The target was a translation initiation factor 3 C-terminal domain-containing protein from Pentapetalae.

Target sequence: MDLKELKMGYNIDVHDYSVRLKAAQKFLKDGDKVKVIVNLKGRENEFRAKAVELLKQFQIDVGELATLEGKNFKDRNMFIVLVPNKILLQKAQDQPKEND

Starting minibinder sequence: QSLEERLRKAFREVAKEVRDEKNLSDAEKKDLRGYIKVVLLEQLLFISPNESNVTPKILVDAIDEIDIDKFLKDDEAAFDDLMKSIKKYLKNQ

The two are predicted to dock like this:
């Protein structure tokens, strides 16, 4: 189990967001933790609010692949840590595979 | 703990933090609204999608409708307005 880091700006465009979401899903399916970081340009609450909004949306979009392990919204590198949902991953691994 | 209970508690705590603020400028009110968003969006992180249909966009849009002067005067009344706005946006999904 490794910790993968994914960084984005609070104003990330749809394409770049999608790339990072797909990477997070792959890392989680591989059993890795994912730290999703939003770098802030300033300390104004307007930008902090946009960062938290983005991080929550990312958590929603990852869905049941992960559970929330941790967060930090107290400084300019705001982040969440997502861990693989062991129940979901174990359920998939326990299903018998069909032969060739 | 329900999302409404988490939001009410957090909203009340913000009101306590700013209770002694007087004569806020428009810029200070805008900053306060942003702070309310940060605090309440953080509470949303503790709620799984299976427990609530409230999205970060719905919450932000509802917070943008809060009358900050009303919040400073009567935070419980402003919270009731917030919940009405959230319910409104949920019906429009």
């Amino acid at each position: 189990m490794d910790l993968k880091e994914l960084k984005m700006g609070y104003n990330i465009d749809v394409h770049d967001y999608s790339v990072r979401l797909k990477a997070a899903q792959k890392f989680l399916k591989d059993g890795d933790k994912v730290k999703v970081i939003v770098n802030l340009k300033g300390r104004e609450n307007e930008f902090r609010a946009k960062a938290v909004e983005l991080l929550k949306q990312f958590q929603i979009d990852v869905g049941e692949l992960a559970t929330l392990e941790g967060k930090n919204f107290k400084d300019r590198n705001m982040f969440i840590v997502l861990v693989p949902n062991k129940i979901l991953l174990q359920k998939a691994q326990d299903q018998p595979k069909e032969n060739d | 703990q329900s999302l409404e209970e988490r939001l009410r508690k957090a909203f009340r705590e913000v009101a306590k933090e700013v209770r002694d603020e007087k004569n806020l400028s428009d810029a200070e009110k805008k900053d306060l609204r942003g702070y309310i968003k940060v605090v309440l969006l953080e509470q949303l992180l503790f709620i799984s999608p299976n427990e609530s249909n409230v999205t970060p966009k719905i919450l932000v849009d509802a917070i943008d409708e809060i009358d900050i002067d009303k919040f400073l005067k009567d935070d419980e009344a402003a919270f009731d307005d917030l919940m009405k706005s959230i319910k409104k946006y949920l019906k429009n999904q």

All structures and outcomes were computed rather than measured, each effect coming from a comparison of predicted interfaces.

The first mutant carried glutamine in place of Lys30, tyrosine in place of Leu41 and arginine in place of Glu42. Lys30 and Glu42 had formed salt bridges with the target's Glu46 and Lys71 respectively, and Leu41 had packed against its Ala49, Val52 and Glu53. The substitutions were predicted to weaken binding greatly. No reliable pose emerged, perhaps because both charge pairs were removed while a buried side chain grew.

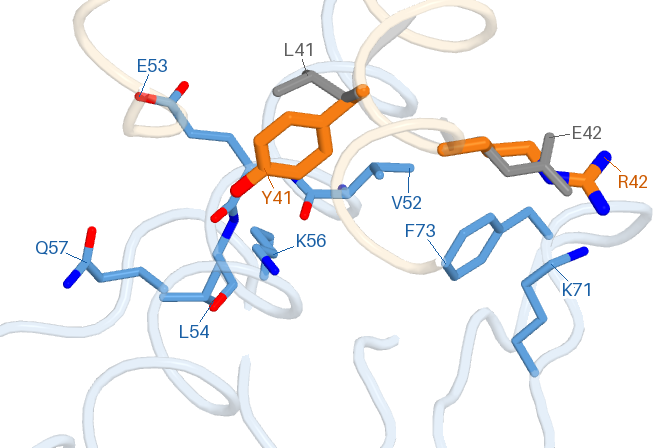
Tyr41 and Arg42 overlaid on the earlier pose near target Val52, Glu53, Lys71 and Phe73, with old side chains gray, new ones orange and target residues blue. Only one of the repeated predictions is pictured each time, with dashes for its possible hydrogen bonds; only those that persist from model to model count as bonds in the text.

The starting design next received tryptophan in place of Leu45, which had touched the target's Lys56, Phe73 and Ile80, and asparagine in place of Pro56, which had touched its Glu53, Lys56, Gln57 and Ile60. This yielded a binder expected to grip about as firmly as the running best, and it was not kept. Trp45 additionally reached the target's Leu55, Gln59, Leu68 and Lys71, suggesting a roomy hydrophobic pocket. Asn56 hydrogen-bonded to the backbone of target Glu53 but left Gln57 and Ile60, so gains and losses may have cancelled.

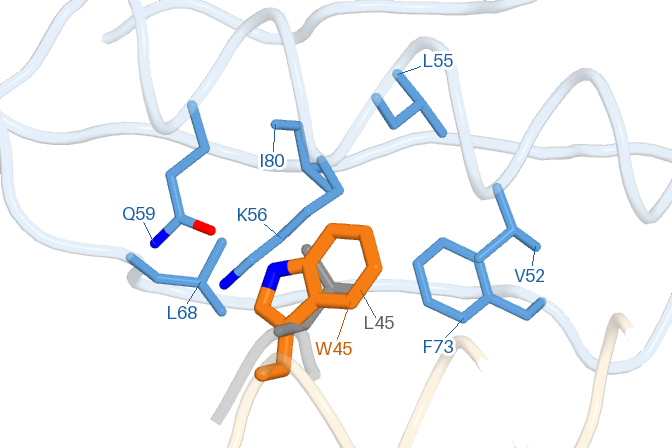
Tryptophan in place of Leu45, with target Leu55, Lys56, Leu68, Phe73 and Ile80.

Methionine was then tried in place of Leu45 in that pocket, with valine in place of Ile47, a loop residue whose backbone hydrogen-bonded to the target's Lys56. Following these substitutions, the binder was predicted to bind more tightly, and it became the running best. Val47 preserved the hydrogen bond, while Met45 kept leucine's partners and added the target's Leu68, plausibly because its longer, flexible chain reached further.

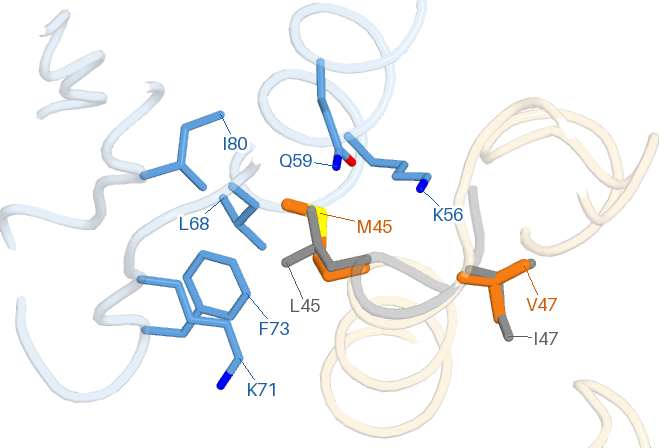
Met45 and Val47 in place of leucine and isoleucine, with target Lys56, Leu68, Phe73 and Ile80.

Another mutant had leucine in place of Arg33, which made no steady target contact, and glutamate in place of Phe46, which lay against the target's Lys71. For predicted binding, the pair was beneficial, and both were carried forward. Leu33 stayed off the interface, whereas Glu46 took over the salt bridge to Lys71 from the binder's Glu42, and the binder's Pro49 met target Gln59. An acid probably suited the lysine better than a ring did, although neither substitution was tested alone.

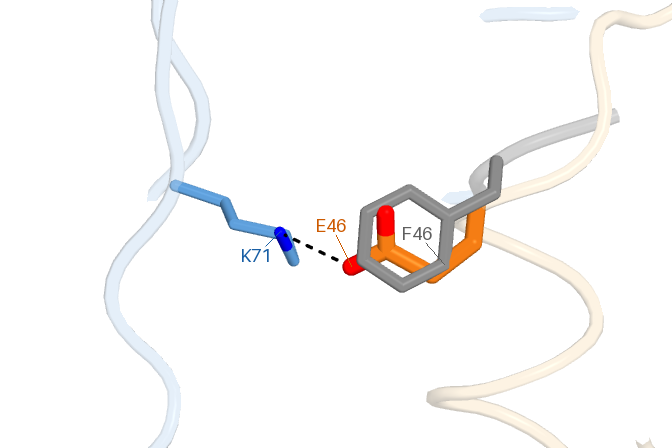
Glutamate in place of Phe46, with target Lys71.

Lysine in place of Val38 was combined with alanine in place of Leu44. The valine had packed against the target's Arg48 and Ala49, and the leucine had both packed against its Lys56 and hydrogen-bonded to it through the backbone. Modelled binding was severely impaired. The complex could not be placed with confidence; a positive charge beside Arg48 and reduced cover for Lys56 were both plausible causes.

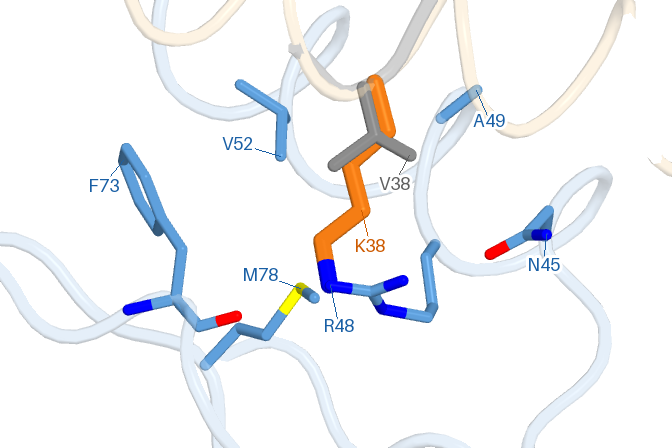
Lysine in place of Val38, overlaid on the earlier pose near target Asn45, Arg48, Ala49 and Val52.

The next mutant had glutamine in place of Leu44, beside the target's Lys56, and asparagine in place of Val60, which rested on its Glu53. These substitutions were predicted to weaken binding sharply. Gln44 kept the backbone hydrogen bond but lost the packing, while Asn60 gained a hydrogen bond to Glu53, and the binder's Glu42 regained its salt bridge. The added polar contacts apparently could not replace nonpolar surface.

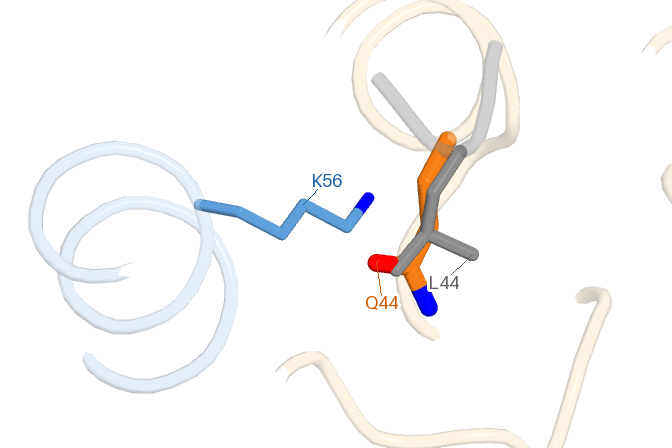
Glutamine in place of Leu44, with target Lys56.

Lysine was put in place of Arg12, away from the interface, and isoleucine in place of Val47, whose backbone bonded to the target's Lys56. The resulting binder was expected to grip about as firmly as the running best, which was retained. Lys12 made no steady contact and Ile47 kept the bond. This tolerance suggested that the earlier gain owed more to Met45 than to Val47.

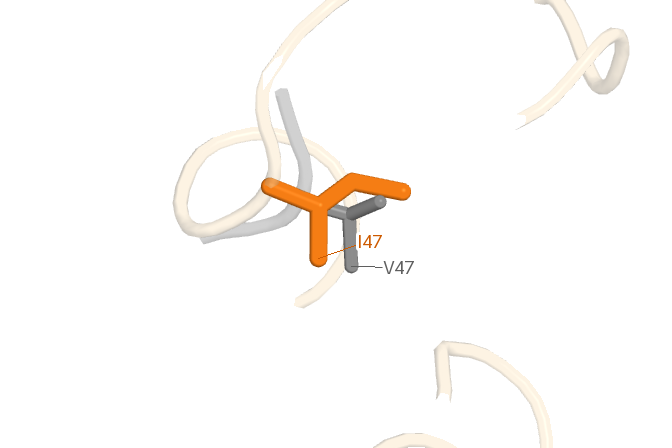
Isoleucine in place of Val47, with no target residue near enough to be drawn.

Serine in place of Lys37 came with asparagine in place of the binder's Glu46. The lysine had leaned on the target's Ala49, and the glutamate had paired with its Lys71. After these substitutions, the binder was predicted to bind far less tightly. It adopted a different pose in which neither new residue held the target, suggesting that one or both of the old contacts had helped to orient the second helix.

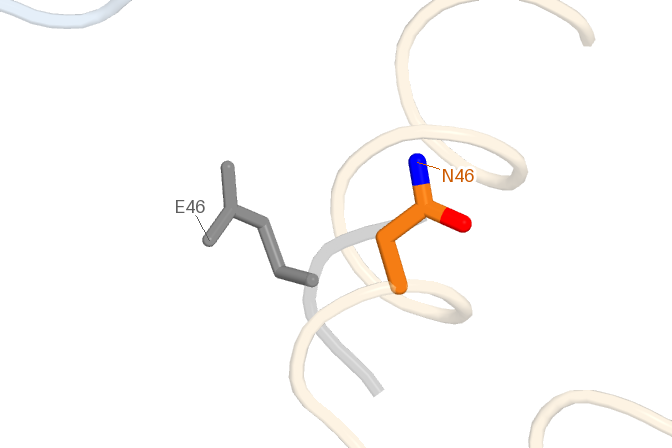
Asparagine in place of Glu46, with the old binder overlaid on the mutant's pose and no target residue near enough to be drawn.

A further mutant carried tryptophan in place of Asp31, which had packed against and hydrogen-bonded to the target's Asn45, and aspartate in place of Glu42, which touched its Phe73. As far as predicted binding went, the pair was essentially neutral, and it was set aside. Trp31 kept the packing and backbone bond but lost the side-chain bond. Asp42 stayed on Phe73 and formed a salt bridge with target Lys71, possibly offsetting that loss.

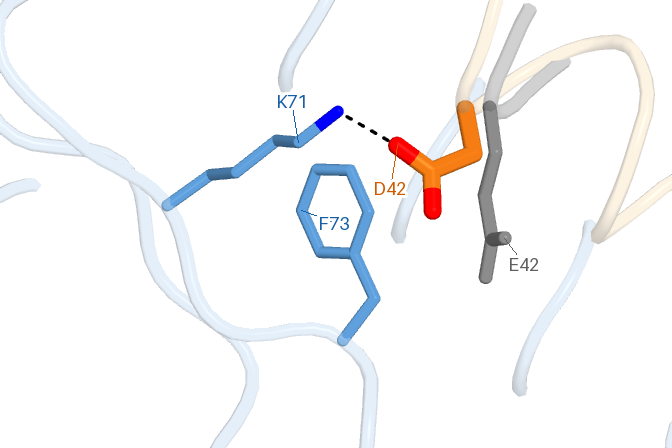
Aspartate in place of Glu42, with target Lys71 and Phe73.

Tyrosine was then placed at position 42, in place of the glutamate against the target's Phe73, with lysine in place of Leu44, against its Lys56. Computed binding was heavily impaired. No dependable pose was found. Lys44 may have been repelled by target Lys56, and Tyr42 exchanged an acid for a bulky ring near target Lys71.

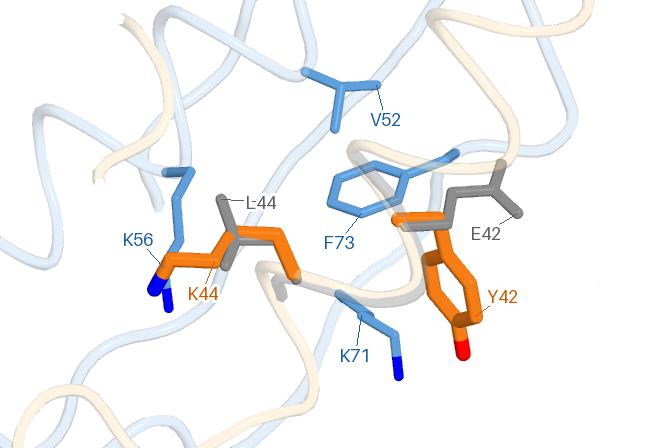
Tyr42 and Lys44 overlaid on the earlier pose near target Val52, Lys56, Lys71 and Phe73.

Glycine in place of Pro49, a loop residue touching the target's Gln59 and Ile60, was paired with alanine in place of Val60, which touched its Glu53. The substitutions were predicted to weaken binding drastically. The binder's position became uncertain, perhaps because both removed nonpolar surface and glycine also loosened the loop.

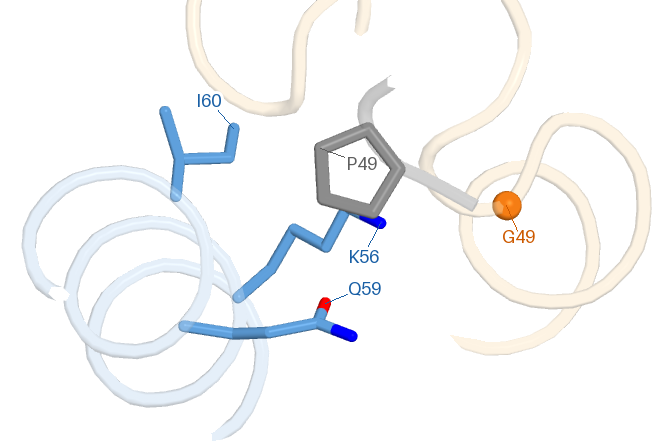
Glycine in place of Pro49, overlaid on the earlier pose near target Lys56, Gln59 and Ile60.

The following mutant had tryptophan in place of Leu41, which lay on the target's Ala49, Val52 and Glu53, and arginine in place of Met45, which occupied the pocket formed by its Lys56, Leu68, Phe73 and Ile80. This gave a binder expected to grip much less firmly. It had no trustworthy pose. Tryptophan may have been too large to lie against the target helix, and arginine brought charge to a largely nonpolar site.

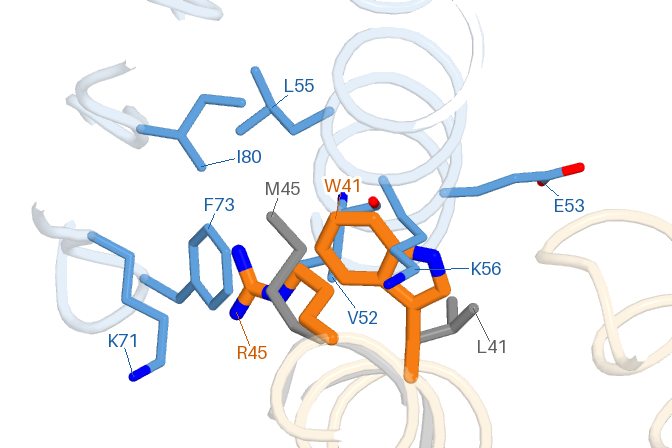
Arg45 and Trp41 overlaid on the earlier pose near target Val52, Lys56, Phe73 and Ile80.

Asparagine in place of Lys30, glutamate in place of Met45 and asparagine in place of Pro56 were tested together. The old residues had respectively paired with the target's Glu46, filled the pocket and packed around its Gln57. Following these substitutions, the binder was predicted to bind far less tightly. No convincing complex formed. Since Asn56 had been tolerated alongside Trp45, the acid in the pocket or the missing salt bridge was the likelier cause.

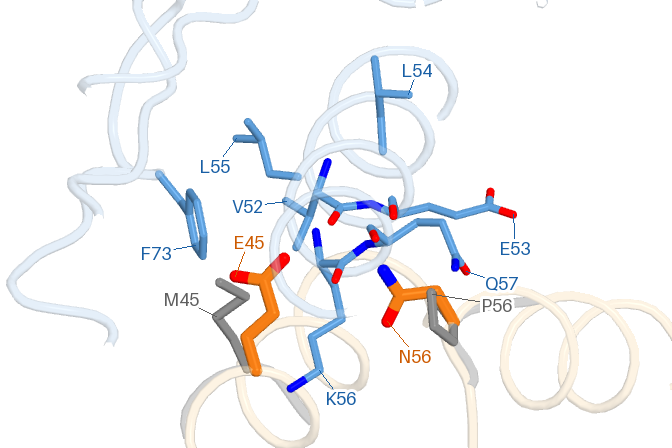
Glu45 and Asn56 overlaid on the earlier pose near target Glu53, Lys56, Gln57 and Phe73.

Glutamine in place of Leu41, on the target's helix at Val52, was joined by arginine in place of Glu42, beside its Phe73. For modelled binding, the combination was strongly detrimental. The pose was unresolved. Glutamine made a nonpolar contact polar, and arginine probably clashed in charge with target Lys71, though their effects could not be separated.

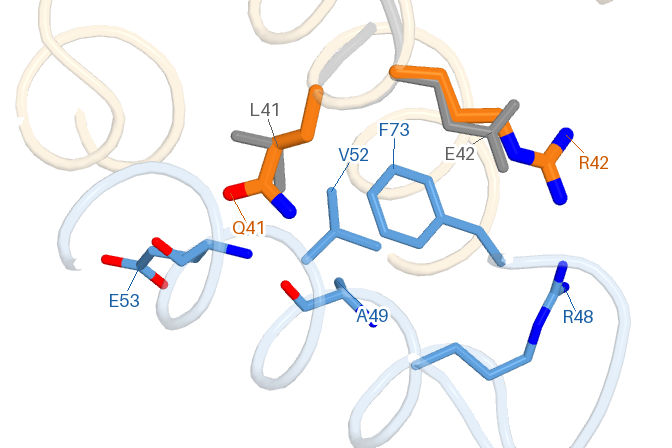
Arg42 and Gln41 overlaid on the earlier pose near target Ala49, Val52, Glu53 and Phe73.

Lysine was next tried in place of Met45, in the pocket, with serine in place of Pro56, which contacted the target's helix from Glu53 to Ile60. Predicted binding was greatly impaired. The binder shifted to another pose, where Lys45 only grazed the target's Glu5 and Ser56 made no lasting contact. Together with the arginine and glutamate mutants, this suggested that the pocket disfavored either charge.

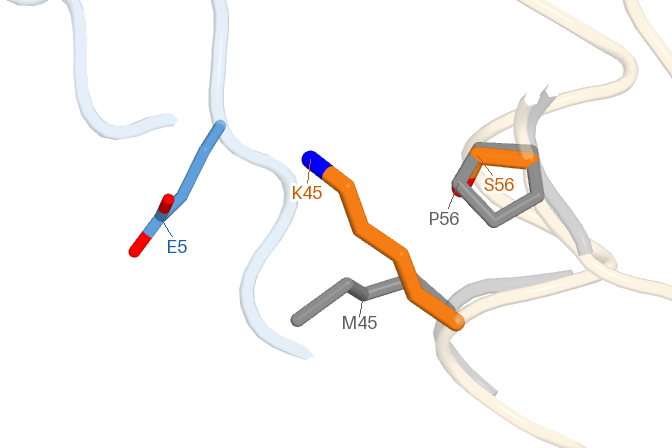
Lys45 and Ser56 with target Glu5, the old binder being overlaid on the mutant's pose.

Another mutant had serine in place of both Asp31, the partner of the target's Asn45, and Val38, which sat on its Arg48 and Ala49. The substitutions were predicted to weaken binding greatly. No pose could be assigned reliably. Position 31 had already accepted tryptophan, so the loss of valine's nonpolar packing seemed the stronger explanation.

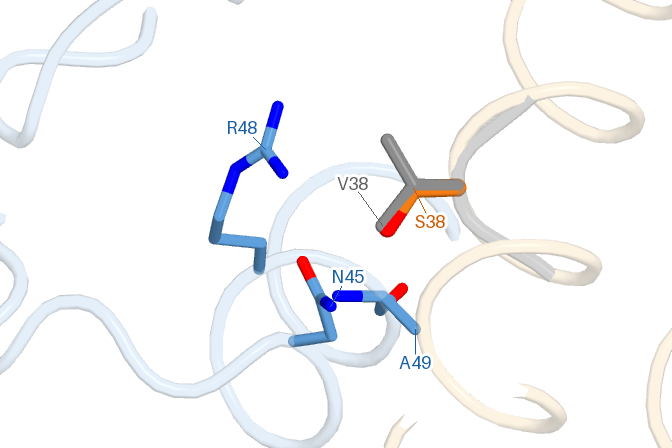
Serine in place of Val38, overlaid on the earlier pose near target Asn45, Arg48 and Ala49.

Tyrosine in place of Met45, the pocket residue, was combined with tryptophan in place of Pro56, which lay against the target's Glu53, Lys56, Gln57 and Ile60. This yielded a binder expected to grip far less firmly than the running best. Tyr45 filled the pocket and hydrogen-bonded to the target's Gln59 and Leu55 backbone, but Trp56 touched only Lys56. The binder's Leu44 lost target Lys56 and its Leu41 lost target Ala49, as though the added bulk had pried the surfaces apart.

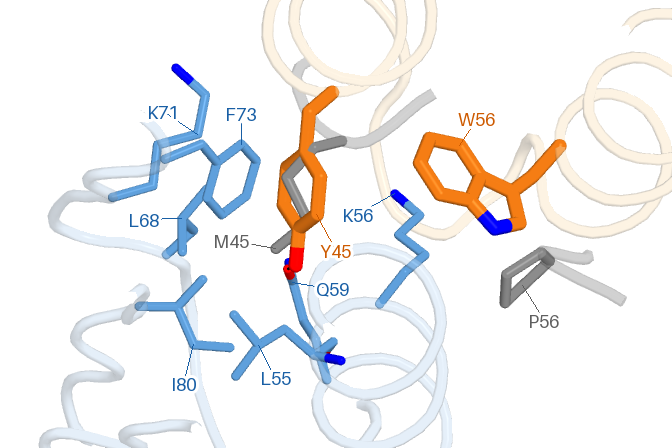
Tyr45 and Trp56 in place of methionine and proline, with target Leu55, Lys56, Gln59, Phe73 and Ile80.

Tyrosine in place of Met45 was also tested with leucine in place of Tyr35, which touched the target's Asn45, and threonine in place of Ser52, a loop residue without steady contacts. With these substitutions, the binder was predicted to bind more tightly, and it became the running best. Tyr45 packed against the target's Lys56, Lys71, Phe73 and Ile80 and hydrogen-bonded to the backbone of its Val52 and Lys56. Leu35 only brushed the target, Thr52 stayed clear, and the binder's Val47 and Pro49 lost their contacts. A ring bearing a hydroxyl plausibly suited the pocket, pointing to Trp56 as the previous mutant's problem, although Tyr45 was never isolated.

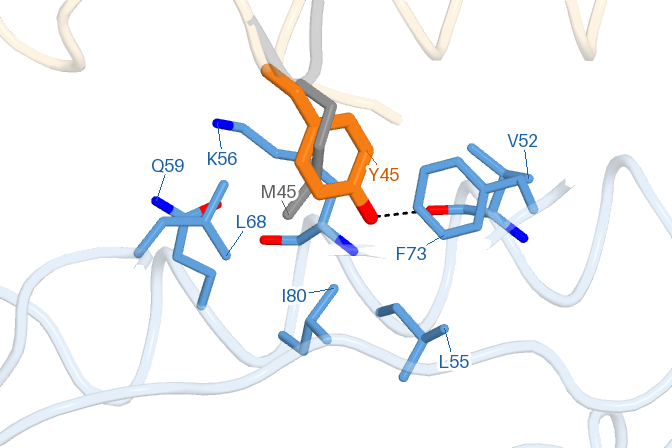
Tyrosine in place of Met45, with target Val52, Lys56, Phe73 and Ile80.

That design then received phenylalanine in place of Val38, against the target's Arg48 and Ala49, and methionine in place of Leu41, against its Ala49, Val52 and Glu53. In terms of predicted binding, the pair was highly detrimental, and it was discarded. The complex could not be modelled with confidence. Both residues remained hydrophobic, so shape probably mattered here, with little room for a ring at position 38.

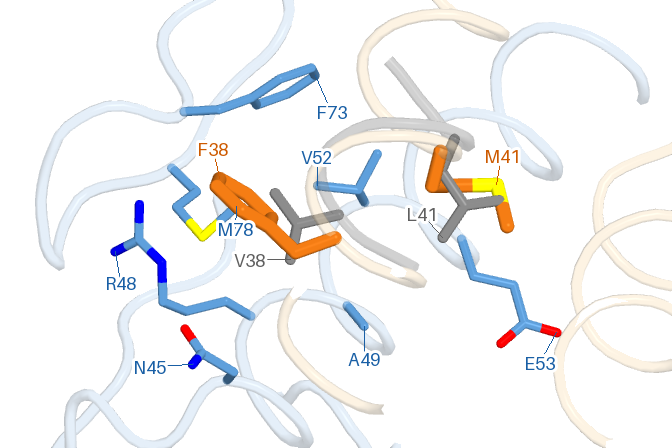
Phe38 and Met41 in place of valine and leucine, with target Arg48, Ala49, Val52 and Glu53.

The best design overall therefore carried Leu33, Leu35, Tyr45, Glu46, Val47 and Thr52. It had a confidently modelled interface and was predicted to bind far better than the starting design.

Final sequence: QSLEERLRKAFREVAKEVRDEKNLSDAEKKDLLGLIKVVLLEQLYEVSPNETNVTPKILVDAIDEIDIDKFLKDDEAAFDDLMKSIKKYLKNQ

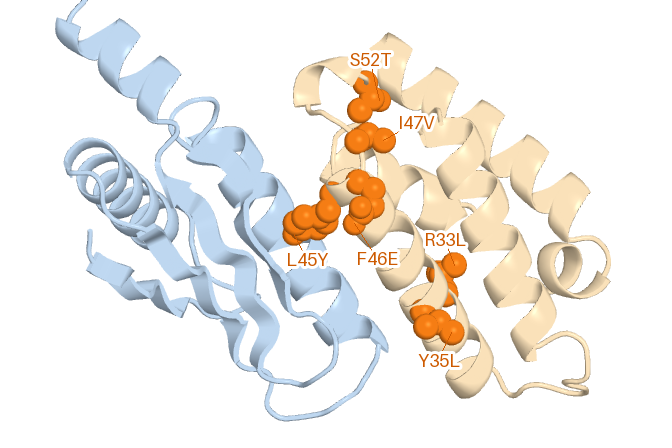
The final complex, with the target pale blue, the binder pale orange and side chains differing from the start as orange spheres.

The predictions favored a large, uncharged side chain at binder position 45, in the pocket by the target's Lys56, Phe73 and Ile80. Methionine and tyrosine featured in improved designs, whereas every charged residue there accompanied a large predicted loss. They also favored keeping the binder's aliphatic Val38, Leu41, Leu44 and Val60 against the target helix, with compact Pro56 beside them. Around this core, the preferred design had Glu46 facing target Lys71, an acid at position 42, Lys30 facing target Glu46, Lys37 on target Ala49, and Asp31 on target Asn45, although position 31 also tolerated tryptophan.

Because substitutions were always made in groups, the cautions remained inferences. The predictions argued against positive charge near the target's Arg48, Lys56 and Lys71, against bulky rings at binder positions 38, 41, 42 and 56, and against trading nonpolar packing for small or polar side chains, even where a hydrogen bond was gained.